# Reading the interface of a minibinder, one step at a time

Our target was a metallo-beta-lactamase domain-containing protein.

Target sequence: MEISKGVEMLDLDFHGNIIHPILLWDQDMSVLIDTGFPGQMEDLRVAMEKTGVPLDKLKAVILTHQDVDHIGSLPEILQECGDQVHVYSHELDKPYIQGEIPLLKDGHVENPPKGRVDHTVSDGQELPFCGGIRVIHTPGHTLGHISLYLKQSKILIAGDSMYSVNGFLEGIHVPTTPDMNAARLSLKKYVDLDIASVVCYHGGLSNGNVKDRIVELSQGLR

Starting binder sequence: MKETQEEEYERKKKEHADRTAREIAEIKNELRTKPLSKKEEKKLKKKLKLDQMAYKIFLHGFQ

This is the structural model for those sequences.
């Protein structure tokens, strides 16, 4: 689903579990945000090809965090694209993504996906891609979890800092959030952003009254 | 009306795990009963390995 010009919410189906990586592009390049589960490289390629944006335009992969359902195709992307693609993550998740430390929540996975991280990002950093991408450090789900704000389209790419159901923003997913205190503080970072829509990796697009809903969620209201 | 987040999470994990278990059983049956080329057999064995990994992911949790 193209949410805005050059912003595509992808749909990947992992055994009935639907997840939403994001493809961004402009005239010069594309940027992929998260890569699905292990084994989904072909599904991811098909989803990207349907946008009409060729894979040889892919210049950056931004990983919101270390979980296995976000880094799953990173090895295949690096194998196929090589030095064409630069990988971005928060420094606190980098050692996990590189396989130096067992994944925080997925340490039970044998031979977990891994790959190099070329650049670390920090809170408030602006990446000069596809009209500008603002990095927001939003820990709680993992130590190095980041969300991305697209100022031109007013889209918040929330990763797993929030989830949604049928277009309704449900907030923090407690069962998968080890540090609820950090996660609640992270939501407060969204309050002053001009957000027209939110994309949750789990649940997809929310675009009705999301600003008011974010304020409610940041205050701990249901 | 509303199940808790924990109840929903456990229910969804079970739904995905059960679906994956049925897919695994189907692949195992095809490998035993269908006349397959070497290429088709290799593709199914690869899919079986990925589905077995997926099953473990759903049983132990993710997100």
């Amino acid at each position: 689903m193209e949410i805005s010009k050059g912003v595509e919410m992808l749909d990947l189906d992992f055994h009935g579990n639907i997840i939403h990586p994001i493809l961004l592009w402009d005239q010069d390049m594309s940027v992929l945000i998260d890569t699905g589960f292990p084994g989904q490289m072909e599904d991811l390629r098909v989803a990207m090809e349907k946008t009409g944006v060729p894979l040889d335009k892919l210049k950056a992969v931004i990983l919101t965090h270390q979980d296995v359902d976000h880094i799953g195709s990173l090895p295949e992307i690096l194998q196929e694209c090589g030095d064409q693609v630069h990988v971005y993550s928060h420094e606190l998740d980098k050692p996990y993504i590189q396989g130096e430390i067992p994944l925080l929540k997925d340490g039970h996975v044998e031979n977990p996906p891994k790959g190099r991280v070329d650049h670390t990002v920090s809170d408030g950093q602006e990446l000069p891609f596809c009209g500008g991408i603002r990095v927001i450090h939003t820990p709680g789900h993992t130590l190095g979890h980041i969300s991305l704000y697209l100022k031109q389209s007013k889209i918040l790419i929330a990763g797993d800092s929030m989830y949604s159901v049928n277009g309704f923003l449900e907030g923090i997913h407690v069962p998968t959030t080890p540090d609820m205190n950090a996660a609640r503080l992270s939501l407060k970072k969204y309050v002053d952003l001009d957000i027209a829509s939110v994309v949750c990796y789990h649940g997809g697009l929310s675009n009705g009254n999301v600003k008011d809903r974010i304020v409610e969620l940041s205050q701990g209201l249901r | 009306m509303k199940e808790t987040q924990e109840e929903e999470y456990e229910r969804k994990k079970k739904e995905h795990a059960d679906r994956t278990a049925r897919e695994i059983a189907e692949i195992k049956n095809e490998l035993r009963t269908k006349p397959l080329s070497k290429k088709e057999e290799k593709k199914l064995k690869k899919k079986l390995k990925l589905d077995q990994m997926a099953y473990k992911i759903f049983l132990h949790g993710f997100q």

All structures and binding effects described here were computed, and none was measured.

## Step 1: E8R

We began with E8R, which appeared beneficial to predicted binding. Glu8, in the binder's first helix, had no steady partner, whereas arginine just reached the target's Tyr163 and Val165. Meanwhile, binder Phe62 lost contact with target Asn17. The longer side chain or the reversed charge may have helped, but such light contact hardly explained the gain. E8R entered the parent sequence, the best design so far, on which the next step was built.

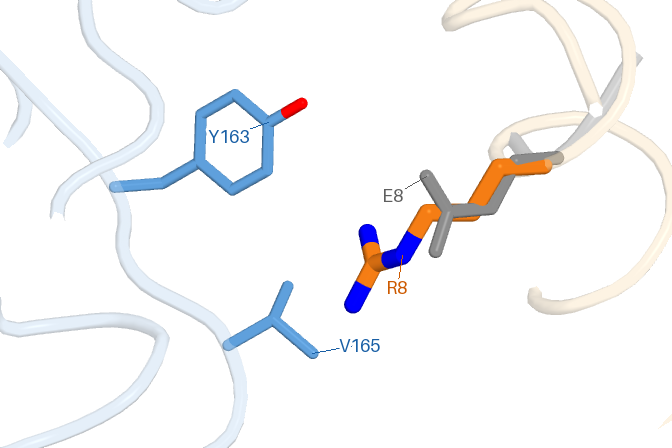
E8R, with the old side chain in gray, the new one in orange and the target's Tyr163 and Val165 in blue. Dashes in these pictures mark polar contacts in a single prediction; the description keeps to bonds found in a majority of the models.

## Step 2: F58M

F58M, in the second helix, seemed to diminish computed affinity. The binder's Phe58 had rested against the target's Phe14, His15 and Asn17. Methionine kept the first two but let go of Asn17, which binder Phe62 picked up. Both side chains are hydrophobic, so this patch probably preferred a broad, rigid ring to a flexible chain. Phe58 stayed.

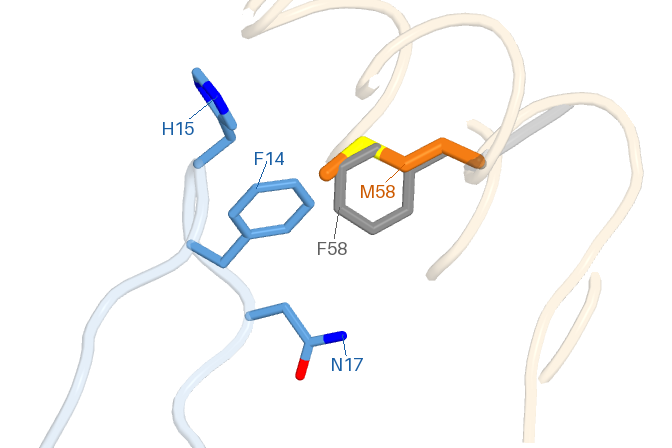
F58M beside the target's Phe14, His15 and Asn17.

## Step 3: Q63G

Introducing Q63G at the binder's C-terminus raised its predicted affinity. Gln63 had touched the target in the starting model, but held no steady contact in the parent sequence. Glycine formed backbone hydrogen bonds with the target's Lys105, Asp106 and His141. How could removing a side chain help? Plausibly, it freed the end of the chain to settle among these loops. Q63G was carried forward.

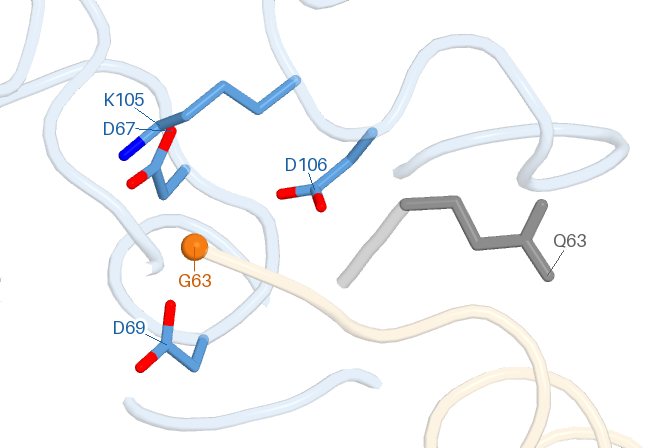
Q63G, with the old binder laid onto the new pose, near the target's Asp67, Asp69, Lys105 and Asp106.

## Step 4: D51E and M53I

The variant with D51E and M53I, both in the second helix, had far lower modelled affinity than the parent sequence. Glu51 preserved the hydrogen bond that Asp51 made to target His15, but lost the packing against it. Met53 had leaned on target Pro38, while Ile53 only grazed Val109 and Glu110.

The effects spread. Binder Ile57 gained the target's Phe37, Pro38 and Val68, but binder Arg19 and Ala54 parted from target Gly16 and His15, respectively. The longer acid or the branched isoleucine may have shifted the helix away from the His15 loop, though we could not tell which. Neither was kept.

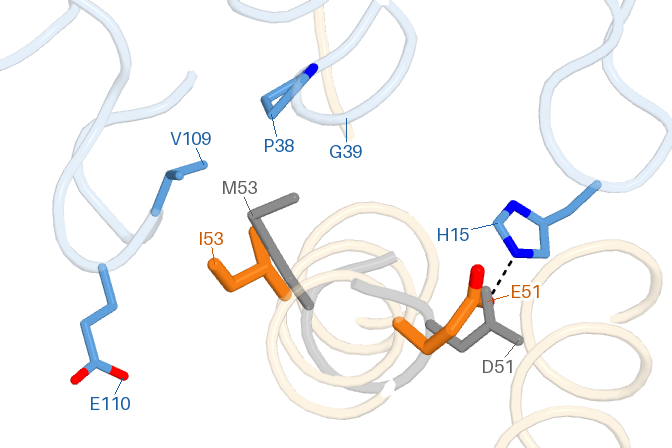
D51E and M53I with the target's His15, Pro38, Gly39, Val109 and Glu110.

## Step 5: K2P

K2P appeared inconsequential for predicted binding. Lys2, in the binder's N-terminal loop, had formed a salt bridge with target Glu170, and proline made no lasting contact. A charge pair at a mobile chain end is often worth little, which may have been the case here. The parent sequence was unchanged.

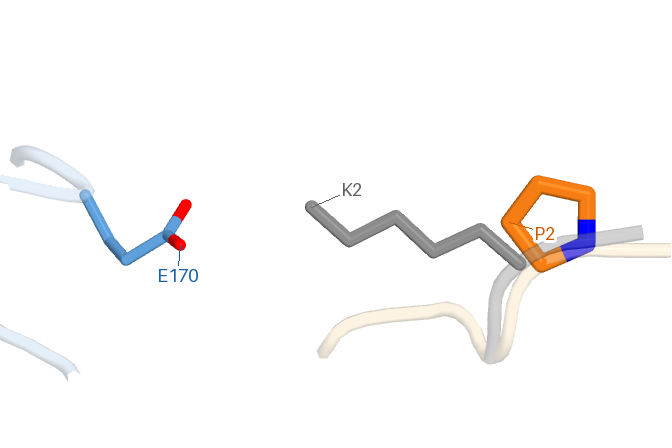
K2P and the target's Glu170.

## Step 6: H16G and G63W

Together, H16G and G63W seemed to enhance computed affinity. In the first helix, binder His16 had hydrogen-bonded to the backbone of target His15 and lain against target Gly16 and Asn17. Glycine merely brushed His15, and binder Arg19 now bonded to that backbone instead, giving up target Gly16.

At the C-terminus, Trp63 retained the backbone bond to target His141 and lost those to Lys105 and Asp106, but its large ring nestled among the target's Asp160, Tyr163, His173, Thr176 and His202. Nearby, binder Ile57 gained target Phe37, binder Phe62 traded target Asp69 for Asn17, and binder Gly61 lost a backbone bond to target His108.

Filling that ring-rich site was a tempting explanation, but neither mutation was tested alone. Both joined the parent sequence.

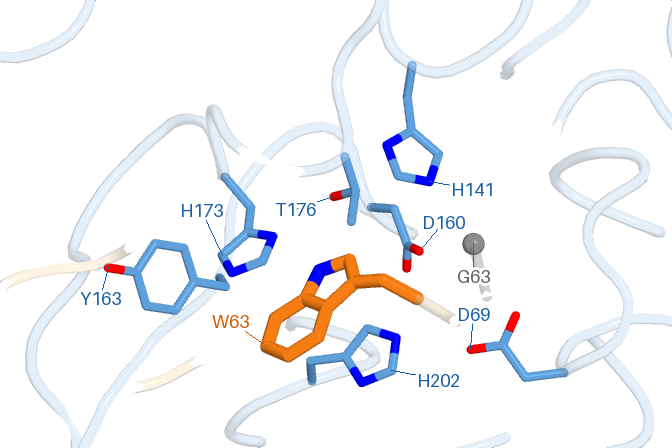
G63W among the target's Asp69, His141, Asp160, Tyr163, His173, Thr176 and His202.

## Step 7: K12N and A54I

Introducing K12N and A54I, one in each helix, sharply lowered predicted affinity. Asn12 made a hydrogen bond to target Asn17, which Lys12 had only skimmed. Ala54 had fitted against the target's Phe14 and His15, whereas isoleucine held only Phe14.

Binder Leu50 and Ile57 gained target Pro38, and Ile57 also reached Val68. However, binder Thr20 lost target His15, and binder Gln5 lost its bond to target Ile172 and its packing with Val174. Extra bulk at position 54 may have pried the binder out of place, although K12N could not be excluded as the cause. Both were dropped.

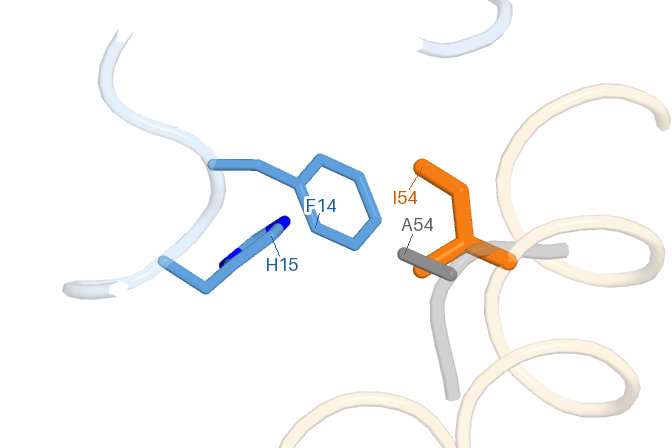
A54I next to the target's Phe14 and His15.

## Step 8: R19L

The R19L variant was similar to the parent sequence in modelled affinity. From the first helix, leucine still lay against target His15, but could not reproduce arginine's hydrogen bond to the backbone. That bond was apparently dispensable while the packing remained. With nothing gained, Arg19 stayed.

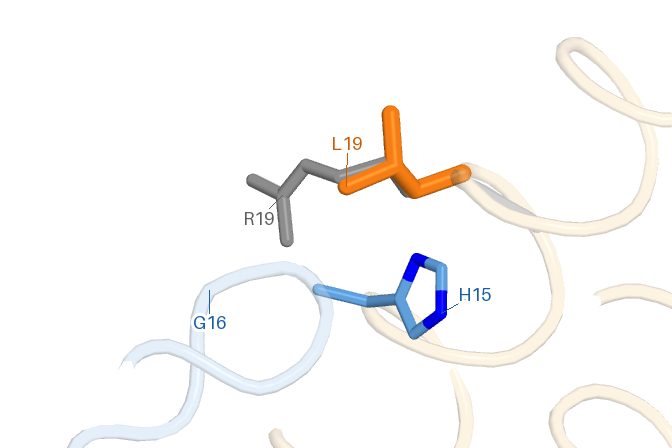
R19L alongside the target's His15 and Gly16.

## Step 9: K2P

K2P came up again, now in the newer parent sequence, and appeared to make no real difference to predicted binding. This time neither lysine nor proline engaged the target steadily, supporting the idea that the earlier salt bridge had been incidental. Lys2 remained.

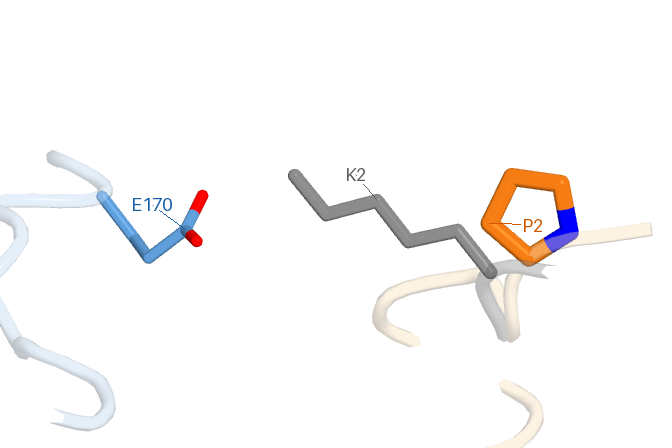
K2P shown with the target's Glu170.

## Step 10: E23L

E23L seemed to leave computed affinity intact. Glu23, in the first helix, had hydrogen-bonded to target His15, which leucine scarcely reached. Binder Arg19 also lost its bond to the His15 backbone. These polar contacts may have offered little over hydrogen bonds to water. The mutation was not adopted.

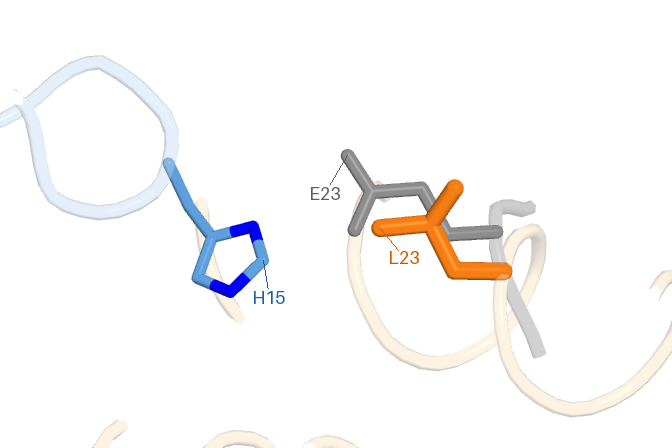
E23L near the target's His15.

## Step 11: F62V

Introducing F62V into the binder's tail kept its predicted affinity about level. Phenylalanine had contacted the target's Asn17 and Phe37, while the smaller valine met Lys105 and Gly107. Binder Trp63 lost the target's Tyr163, His173 and Thr176. In exchange, binder Lys56 bonded to the backbone of target His108 and touched Val109, and binder Ile57 reached target Val68. The gains and losses perhaps cancelled, and Phe62 was retained.

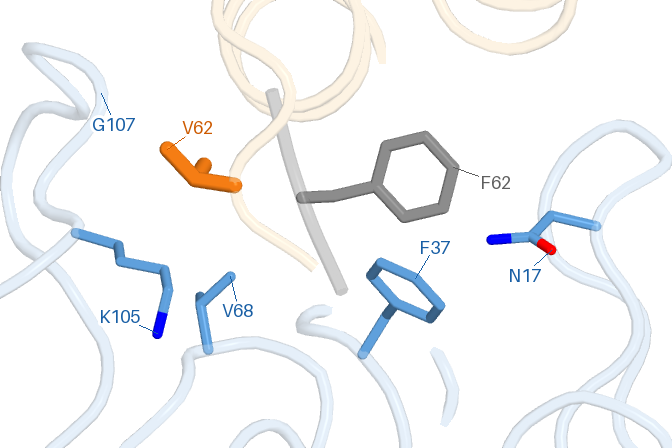
F62V with the target's Asn17, Phe37, Val68, Lys105 and Gly107.

## Step 12: Q5F

For the Q5F variant, modelled affinity was lower than for the parent sequence. Gln5, early in the first helix, had done two jobs: it lay against the target's Tyr163, Val174 and Pro175, and it hydrogen-bonded to the backbone of Ile172 and Val174. Phenylalanine found contacts with target Tyr163, Val165, Glu170 and His173, but its ring could not supply those bonds. Binder Tyr9 also lost target Pro175, while binder Ile57 gained Val68. This stretch of target backbone likely needed a polar partner, and Gln5 stayed.

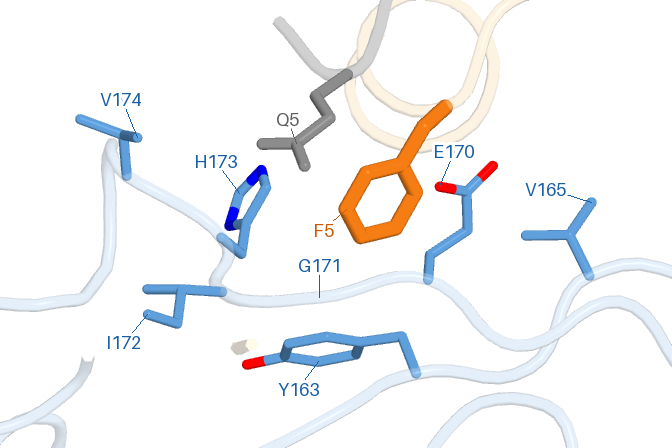
Q5F beside the target's Tyr163, Val165 and the stretch from Glu170 to Val174.

## Step 13: R19K

R19K appeared neutral for predicted binding. Lysine preserved the positive charge and the contact with target His15, but not the backbone hydrogen bond, and binder Ile57 slipped off target Phe37. Since arginine, leucine and lysine fared alike, neither the charge nor that bond looked essential. The parent sequence kept Arg19.

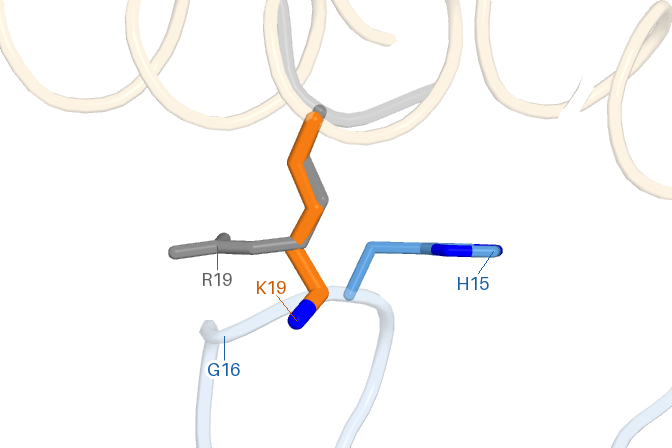
R19K next to the target's His15 and Gly16.

## Step 14: Y9I

Y9I seemed to weaken computed affinity. Tyr9, in the first helix, had spanned the target's His173, Pro175 and Thr176, and the shorter isoleucine missed Thr176. Binder Gln5 and Arg8 gained packing with target His173 and Tyr163, respectively. In the tail, though, Phe62 exchanged target Asn17 and Phe37 for Lys105, and Trp63 lost target Tyr163. The tyrosine ring may have both covered this loop and helped position the tail. Y9I was set aside.

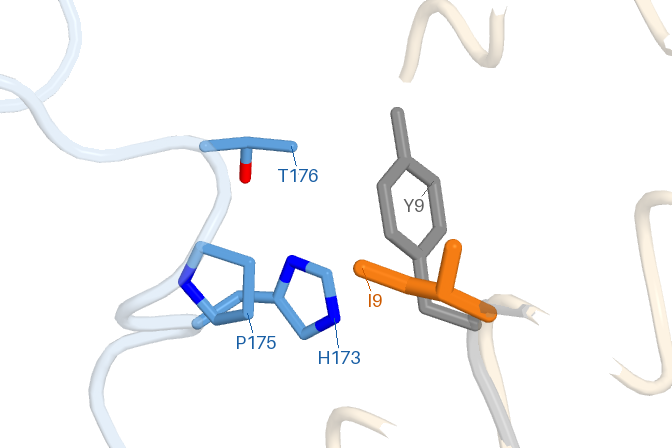
Y9I with the target's His173, Pro175 and Thr176.

## Step 15: E6D

The E6D variant roughly matched the parent sequence in predicted affinity. At this first-helix position, either acid made only glancing contact with target Pro175, so shortening the side chain presumably had little to disturb. Glu6 remained.

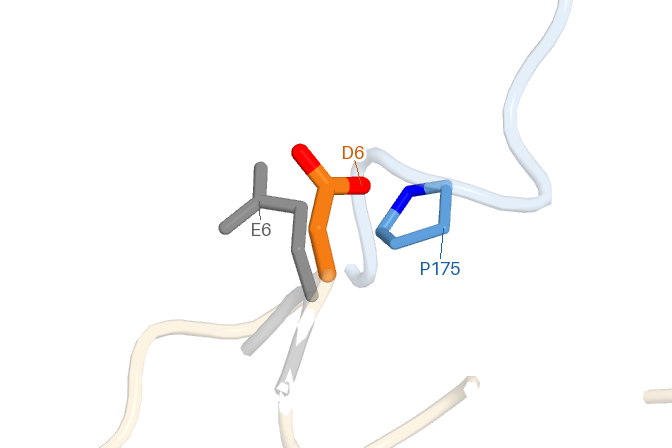
E6D near the target's Pro175.

## What the predictions favored

The best design overall was the one from step 6, which was predicted to bind far better than the start. It differed from the starting sequence by E8R, H16G and Q63W, the last reached by way of glycine.

Final binder sequence: MKETQEERYERKKKEGADRTAREIAEIKNELRTKPLSKKEEKKLKKKLKLDQMAYKIFLHGFW

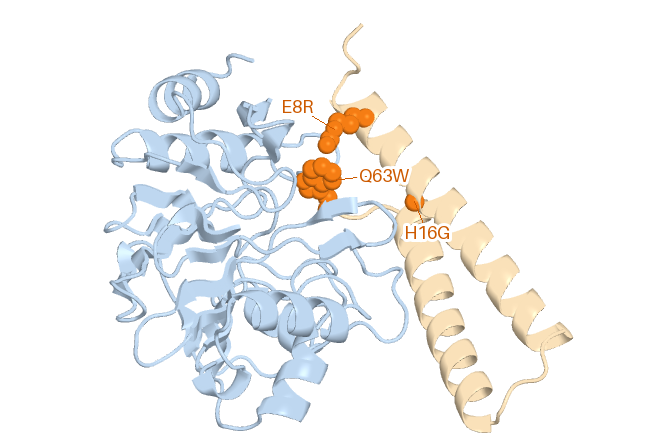
The final complex, with the target in pale blue, the binder in pale orange and the side chains that differ from the start as orange spheres.

So what did this target want? Along its loop from Ile172 to Thr176, the predictions favored a hydrogen-bonding glutamine at binder position 5 and an aromatic tyrosine at 9. Against the target's Phe14, His15 and Asn17, they favored an aromatic ring at binder position 58. They also preferred arginine to glutamate at 8, and rewarded tryptophan at 63, near the target's His173 and His202, together with glycine at binder position 16.

Binder positions 2, 6, 19, 23 and 62 tolerated the substitutions tried. The changes to avoid, by these predictions, were trading the polar Gln5 for a hydrophobic ring, removing the rings at 9 or 58, and making the paired mutations that put isoleucine at 53 or 54. Although those pairs left the blame unresolved, they argued for keeping Asp51, Met53 and a small Ala54 where the second helix met the target.